Designing a minibinder for Clostridium GreA

The target, transcription elongation factor GreA from Clostridium: MSRMLTKSDYDRLKEEYEYRNTVKRHEIAKKKMEAAAFGDRSENAEYKAAKEEYYHNNRRLGQISRLLKNSVIIEKNRNSNEVDIGSEVCLKIGEEEIFKAKLVTTLNINVEEEDTEYISVDSPFGKALYKKHVGDMFDVMLPEDRNIKDVKIISIEN

The starting binder, 85 residues long: MSKYSKTIIIILLINLQYVLPDLEDTPDFDPDEAIKMINKFVDALEESDDYDELKEEFMEELEEEKKNNKAVKLLYKKFKRLINQ

A model of the two together, with the target as the first chain:
Amino acid sequence: MSRMLTKSDYDRLKEEYEYRNTVKRHEIAKKKMEAAAFGDRSENAEYKAAKEEYYHNNRRLGQISRLLKNSVIIEKNRNSNEVDIGSEVCLKIGEEEIFKAKLVTTLNINVEEEDTEYISVDSPFGKALYKKHVGDMFDVMLPEDRNIKDVKIISIEN
Amino acid sequence: MSKYSKTIIIILLINLQYVLPDLEDTPDFDPDEAIKMINKFVDALEESDDYDELKEEFMEELEEEKKNNKAVKLLYKKFKRLINQ
Repeated sequence: MSRMLTKSDYDRLKEEYEYRNTVKRHEIAKKKMEAAAFGDRSENAEYKAAKEEYYHNNRRLGQISRLLKNSVIIEKNRNSNEVDIGSEVCLKIGEEEIFKAKLVTTLNINVEEEDTEYISVDSPFGKALYKKHVGDMFDVMLPEDRNIKDVKIISIEN
Repeated sequence: MSKYSKTIIIILLINLQYVLPDLEDTPDFDPDEAIKMINKFVDALEESDDYDELKEEFMEELEEEKKNNKAVKLLYKKFKRLINQ
């Protein structure tokens, strides 16, 4: 399944790739040379650390490459009256339950914000919210017959 | 007092199930990020009035899915520990 990325997400991944493939790689090589030059027990620890950075950097490069190849670029529409990427949406579910969510691409899920639930646009619920308008009322089809009835968009903050 | 209904907890679980596989696609899977996400979900579940019902349902679902996803396997282990005290 391809992932949705904003242009900004895509550009940040490309910038990270260039940095890690050039500047970062050079920095790690320099650290390895300097650690090898010490010639004591500290050298072993520093050399191991530099090797770990090398492997981590290479794995991250591979990860970014796969994300860029397997993504669909979506446009973020500022000032829209639609639920869009980055929108904070206030929902009413059923008769009385209010739920606040921020719709994001999966790469931008943030667990540190305790009062905000980040919902991936790739998820079934996230897909159902995408491009809805204030006042829209709809049902959400979820796997294994866990469908949600009477979801209403109360407000959208972009 | 319960923060979220059964419906909201289901939304959050399904969201987590869609996010965690992306973490697995990386060779440098970071368990700490997955653990933070799982803990946030478990906290919400523990505060739910429907905890007893949902824990049984989710354990069955996760047991099926853990075979194909390291992050889901971590969720399963954390969740199983919780329901066993």

The binder's first helix lies along a largely hydrophobic patch that includes target Phe99, Pro124, Phe125, Leu142 and Ile148, while binder Asn15 hydrogen bonds to the backbone of a target strand. Around the patch sit the target's charged Arg3, Glu97, Glu117 and Arg146.

All structures and outcomes here are computed predictions, not experimental measurements. Each mutant is made from and compared with the reference, the best design so far, which is initially the starting binder. Mutations are always in the binder.

Does mutating isoleucine 11 to tyrosine and leucine 13 to glutamine impair binding?

Prediction: Yes, binding is impaired. In the first helix, Tyr11 meets target Phe125 and Ile148 as Ile11 does, but the binder shifts and its Tyr4 loses target Glu117. Gln13 gives up a faint contact with target Arg146. A bulky ring with a hydroxyl may fit the hydrophobic patch poorly, though either mutation could be responsible.

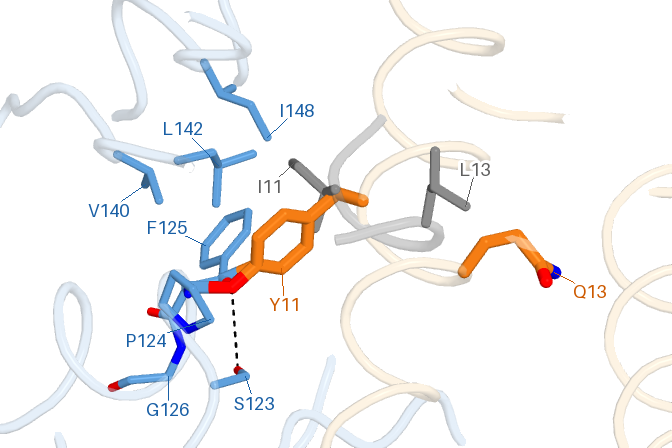
Isoleucine 11 to tyrosine and leucine 13 to glutamine near target Phe125 and Ile148, with old side chains gray, new ones orange and target residues blue. These views use one predicted model apiece and draw its polar contacts as dashes; the discussion ignores those that don't recur across predictions.

Do leucine 13 to proline, asparagine 15 to phenylalanine and aspartate 28 to tryptophan strengthen, weaken or preserve binding?

Prediction: They weaken it greatly, and the binder cannot be placed reliably. Phenylalanine cannot make Asn15's side-chain hydrogen bonds to the backbone of target Tyr118 and Ser120, and proline may disrupt the first helix. Both seem likelier causes than replacing loop residue Asp28, which only grazes target His56.

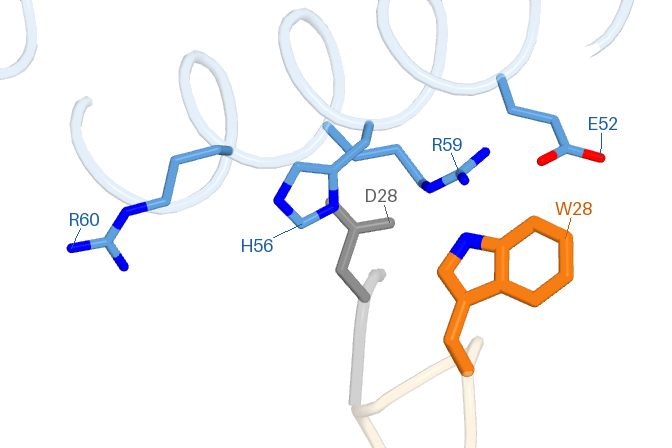
Aspartate 28 to tryptophan, overlaid on the reference pose near target His56 and Arg60.

How do isoleucine 11 to phenylalanine, tyrosine 18 to lysine and aspartate 22 to glutamate alter recognition of the target?

Prediction: Recognition worsens. Binder Tyr18 lies against target Asp122, Ser123 and Pro124, whereas Lys18 only brushes Ser123. Phe11 still meets target Phe125 and Ile148, and Glu22 keeps the salt bridge to target Arg3, but the binder shifts. Losing the broad ring at 18 and adding bulk at 11 may both contribute.

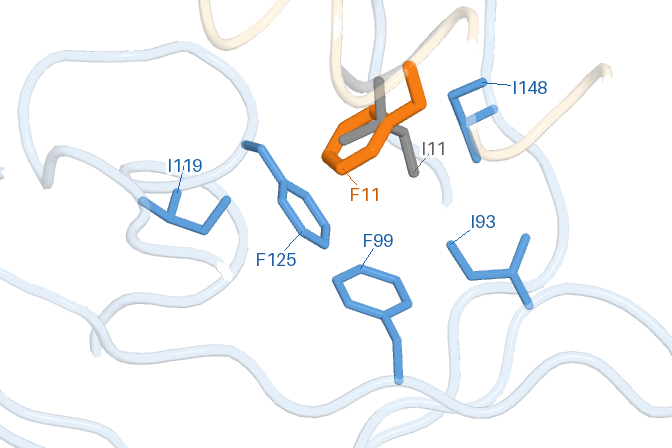
Isoleucine 11 to phenylalanine among target Phe99, Phe125 and Ile148.

Do isoleucine 10 to leucine and threonine 26 to aspartate leave affinity intact?

Prediction: Yes, affinity is about the same, so the reference stays. Leu10 preserves the first helix's contact with target Arg146 and adds target Leu142, as might suit a similar hydrophobic side chain. Binder loop position 26 remains at the fringe, near target Gln63.

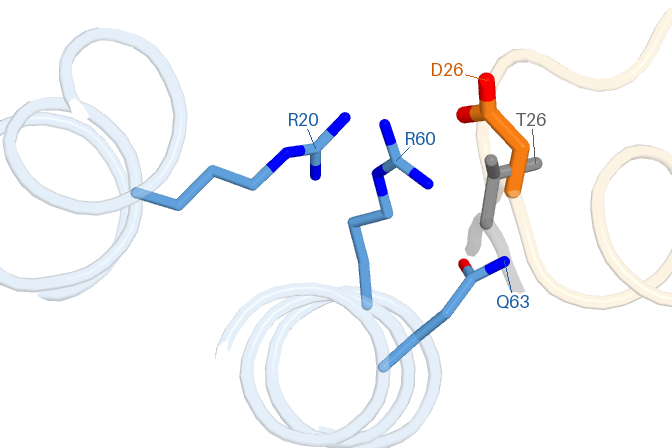
Threonine 26 to aspartate near target Arg60 and Gln63, with the reference overlaid on the mutant pose.

Do isoleucine 8 to phenylalanine and glutamate 61 to aspartate give the target a stronger partner?

Prediction: No, a much weaker one. Binder Ile8 rests against target Glu97 and Phe99, but Phe8 keeps only Phe99. The binder moves, and its Tyr4 loses target Glu117. Asp61, in the third helix, retains the salt bridge to target Arg146, so crowding by the ring at 8 is the likelier cause.

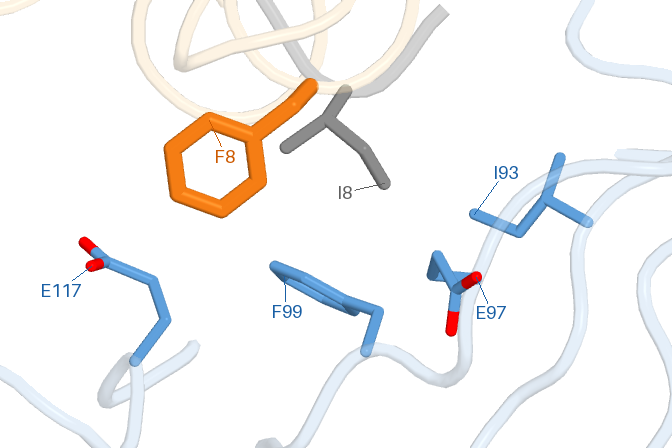
Isoleucine 8 to phenylalanine beside target Glu97 and Phe99.

How do serine 5 to aspartate, isoleucine 8 to arginine and glutamate 61 to tyrosine change affinity?

Prediction: They probably lower it sharply. Ser5's hydrogen bonds to target Glu97 give way to an aspartate beside the like-charged target Glu96, and Tyr61 loses the salt bridge to target Arg146. Arg8 forms a salt bridge with target Glu117, but in the shifted pose this apparently cannot compensate.

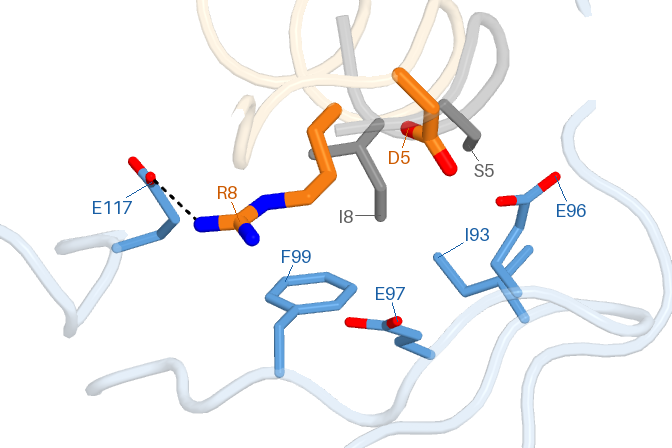
Isoleucine 8 to arginine and serine 5 to aspartate near target Glu96, Glu97 and Glu117.

Do leucine 12 to tyrosine and aspartate 25 to glutamine impair binding?

Prediction: Yes, binding is impaired. Tyr12 lies against target Glu117 as Leu12 does, and loop position 25 stays free of lasting contacts. Binder Tyr4 loses its packing against target Glu117, and binder Val19 leaves target Thr106, suggesting that the larger ring disturbs the first helix's fit.

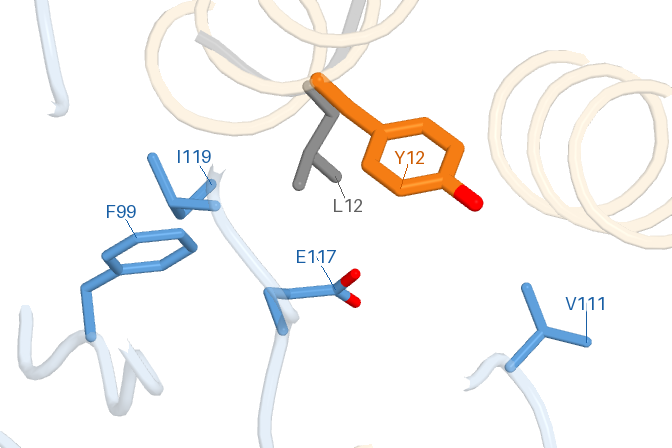
Leucine 12 to tyrosine near target Phe99 and Glu117.

Do leucine 12 to isoleucine and aspartate 25 to glutamate strengthen, weaken or preserve binding?

Prediction: They weaken it. Ile12 keeps the contact with target Glu117, and Glu25 just reaches target Gln63, so the mutated residues' contacts do not explain the loss. Elsewhere, binder Tyr4 loses packing against target Glu117, and binder Glu33 approaches the like-charged target Glu112.

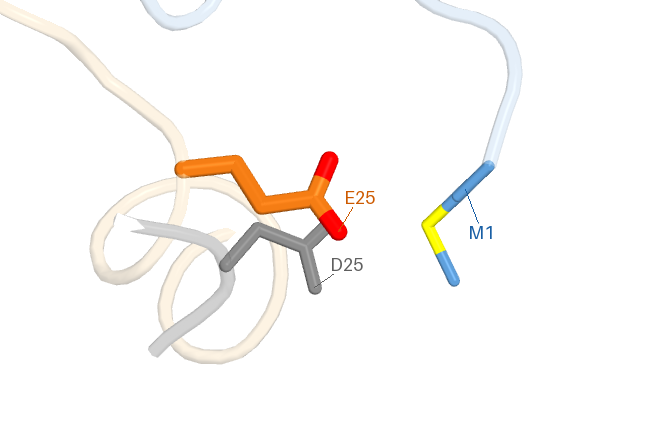
Aspartate 25 to glutamate, shown with target Met1.

How do aspartate 25 to serine, glutamate 57 to tryptophan and phenylalanine 58 to valine alter recognition?

Prediction: Recognition is essentially unchanged, and the reference stays. In the third helix, Trp57 makes fuller contact with target Arg146 while Val58 loses a marginal one. Ser25, like Asp25, has no stable partner. These positions appear peripheral.

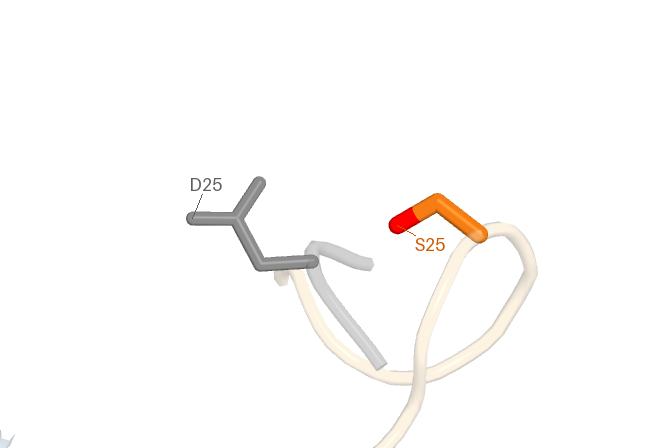
Aspartate 25 to serine, with the reference overlaid on the mutant pose and no target residue close enough to draw.

Do lysine 3 to arginine, aspartate 22 to threonine and glutamate 57 to lysine leave affinity intact?

Prediction: Yes, affinity is intact, with no gain to carry forward. In the loop after the first helix, Thr22 replaces the salt bridge to target Arg3 with a hydrogen bond and also meets target Thr106. The new binder residues at 3 and 57 do not engage the target. A negative charge at 22 thus seems dispensable.

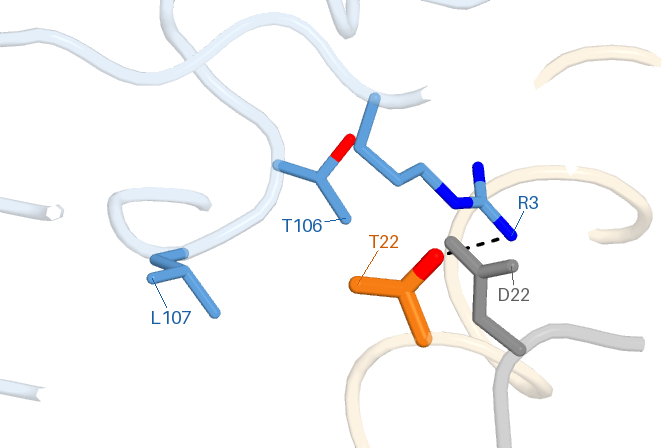
Aspartate 22 to threonine beside target Arg3 and Thr106.

Do threonine 26 to aspartate, proline 27 to aspartate and lysine 73 to tyrosine give the target a stronger partner?

Prediction: No, an equivalent one, so the reference stays. Asp27 gains a contact with target Arg59, Asp26 loses a slight one with target Gln63, and position 73 in the fourth helix remains off the interface. These exchanges at the edge seem to matter little.

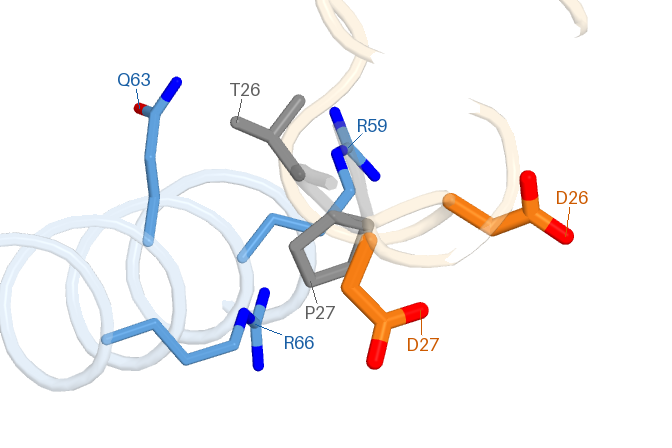
Proline 27 to aspartate and threonine 26 to aspartate near target Arg59 and Gln63.

How do aspartate 22 to phenylalanine, glutamate 46 to lysine and asparagine 68 to glutamate change affinity?

Prediction: They probably raise it, and this mutant becomes the reference. Phe22 gives up the salt bridge but still lies against target Arg3, and binder Tyr18 gains a backbone hydrogen bond to that arginine. Aromatic rings pair well with arginine's flat, charged group, which may explain the gain. Binder positions 46 and 68 make no lasting target contact before or after, but their contribution cannot be separated.

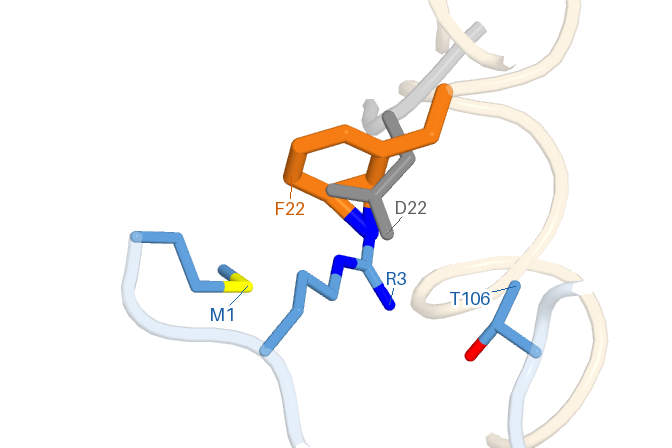
Aspartate 22 to phenylalanine beside target Met1, Arg3 and Thr106.

Do isoleucine 11 to glutamate and asparagine 15 to histidine impair binding?

Prediction: Yes, severely, and no dependable bound arrangement emerges. Glu11 would put a charge where Ile11 meets the hydrophobic patch around target Phe125. Histidine can hydrogen bond, but its ring may not match Asn15's geometry against the target backbone. Either change could account for the loss.

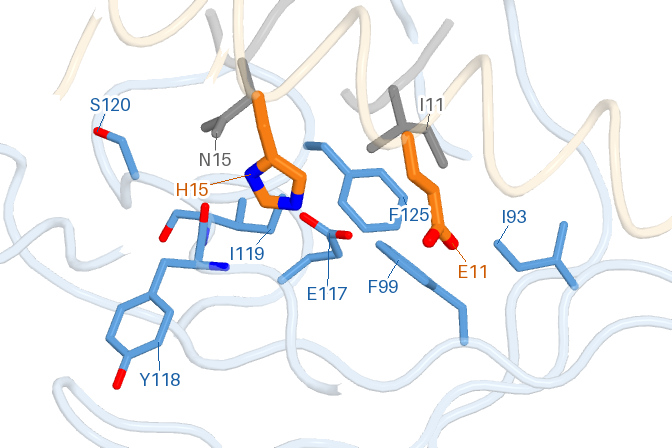
Isoleucine 11 to glutamate and asparagine 15 to histidine, overlaid on the reference pose near target Tyr118, Ser120 and Phe125.

Do leucine 12 to histidine and valine 19 to serine strengthen, weaken or preserve binding?

Prediction: They weaken it greatly, leaving the binder's placement uncertain. In the reference, Leu12 rests against target Glu117 and Val19 against target Thr106 and Ile109. Making both polar probably strips too much hydrophobic surface from the first helix.

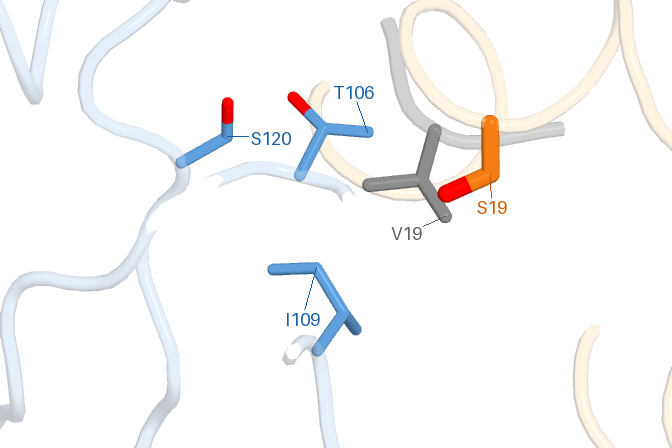
Valine 19 to serine near target Thr106 and Ile109.

How do aspartate 25 to leucine and lysine 36 to arginine alter recognition?

Prediction: Recognition is about the same, and neither mutation is kept. Asp25 contacts target Gln63, while Leu25 also reaches target Ile64 and Leu67. In the second helix, Arg36 trades contact with target Val111 for a salt bridge to target Glu112. Added contacts need not improve predicted binding.

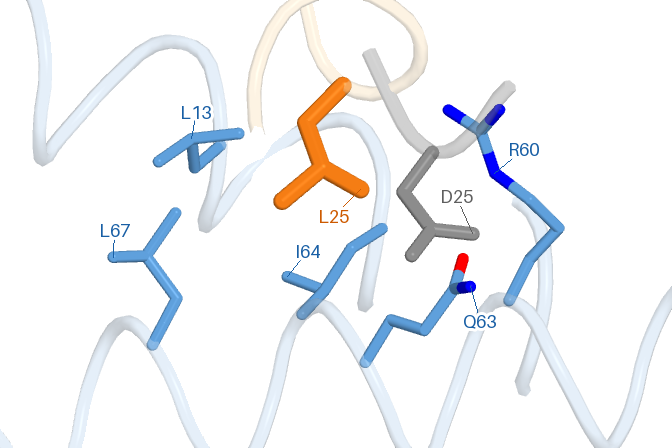
Aspartate 25 to leucine near target Gln63, Ile64 and Leu67, with the reference overlaid on the mutant pose.

Do glutamate 24 to aspartate and glutamate 61 to aspartate leave affinity intact?

Prediction: Yes, it is intact, and the reference stays. Loop residue Asp24 gains only a glancing contact with target Gln63, and Asp61 keeps the salt bridge to target Arg146 despite nearing target Glu144. This tolerance adds to the suspicion that Phe8 causes the earlier loss when paired with Asp61.

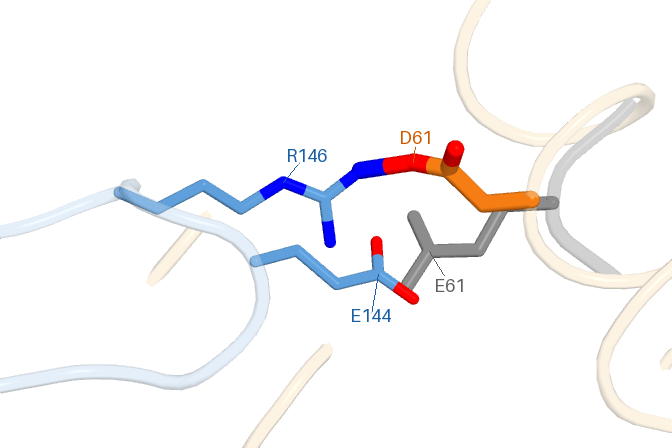
Glutamate 61 to aspartate beside target Glu144 and Arg146.

Do threonine 26 to isoleucine and glutamate 33 to phenylalanine give the target a stronger partner?

Prediction: Yes, a stronger partner, which becomes the reference. Thr26 only skims target Leu107, and Glu33 in the second helix sits near the like-charged target Glu112. Neither replacement holds a target contact, so the effect looks indirect, perhaps through relief of that repulsion. The binder shifts, bringing its Leu12 to target Phe99, its Ile14 to target Pro143 and its Pro21 backbone into a hydrogen bond with target Gln63, while its Lys36 leaves target Val111.

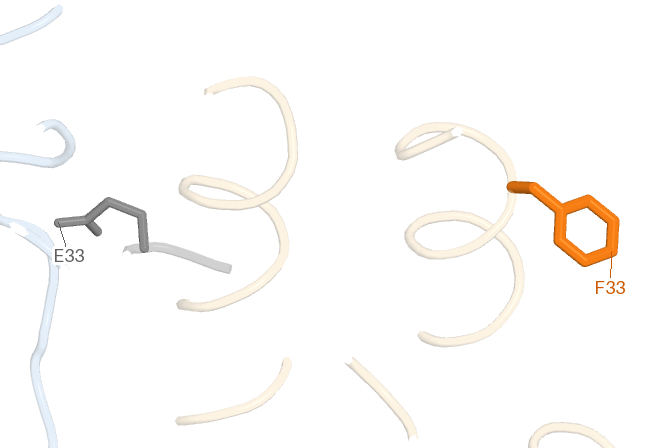
Glutamate 33 to phenylalanine, with the earlier binder overlaid on the mutant pose and no target residue close enough to draw.

How do leucine 12 to valine, leucine 16 to tyrosine and arginine 81 to glutamine change affinity?

Prediction: They probably leave it unchanged, and the reference stays. Val12 keeps target Phe99 and Glu117. Tyr16 settles against target Ile109 and Val111, where Leu16 only grazes the latter. In the fourth helix, Gln81 replaces the salt bridge to target Glu117 with a hydrogen bond and loses one to the backbone of target Glu114. Gains and losses may cancel.

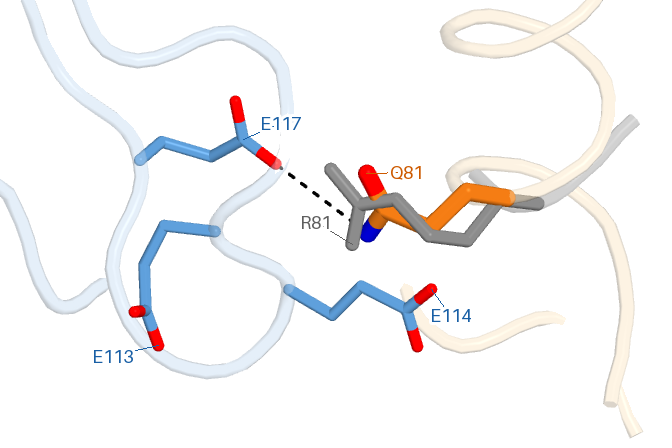
Arginine 81 to glutamine near target Glu114 and Glu117.

The best design overall is the last reference: MSKYSKTIIIILLINLQYVLPFLEDIPDFDPDFAIKMINKFVDALKESDDYDELKEEFMEELEEEKKENKAVKLLYKKFKRLINQ

It carries aspartate 22 to phenylalanine, threonine 26 to isoleucine, glutamate 33 to phenylalanine, glutamate 46 to lysine and asparagine 68 to glutamate. It is predicted to bind far better than the starting binder, with a confidently modelled interface.

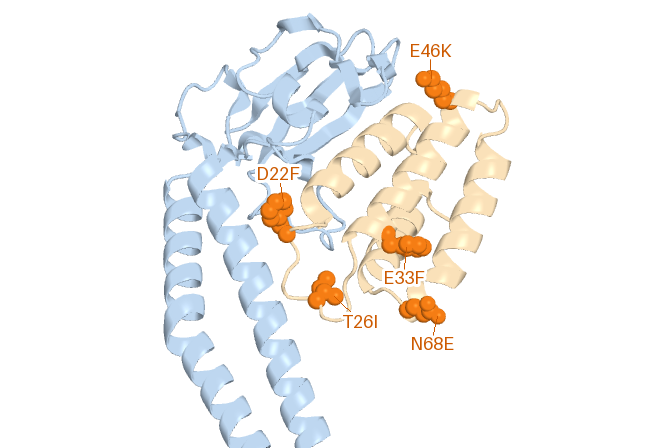
The whole final complex, with the target pale blue, the binder pale orange and side chains that differ from the start as orange spheres.

The predictions favor an interface carried by the binder's first helix. Aliphatic side chains at 8, 11, 12, 14 and 19 cover target Phe99, Phe125, Pro124, Leu142 and Ile109. Binder Asn15 bonds to the backbone of target Tyr118 and Ser120, and binder Tyr18 lies over target Ser123 and Pro124. Beyond that helix, the favored design has an aromatic ring at 22, against target Arg3, Gln63, Leu67 and Thr106, and no negative charge at 33. At the rim, binder Ser5 bonds to target Glu97, binder Tyr4, Lys78 and Arg81 engage target Glu117, and binder Asp43 pairs with target Arg146.

The predictions disfavor mutants with rings or charges at binder positions 8 and 11, aspartate at 5, proline at 13, rings at 15, lysine at 18 or serine at 19. Position 12 seems sensitive to shape: valine appears in a tolerated mutant, whereas isoleucine, tyrosine and histidine appear in poorer ones. Because every mutant combines mutations, each of these single-position preferences remains an inference.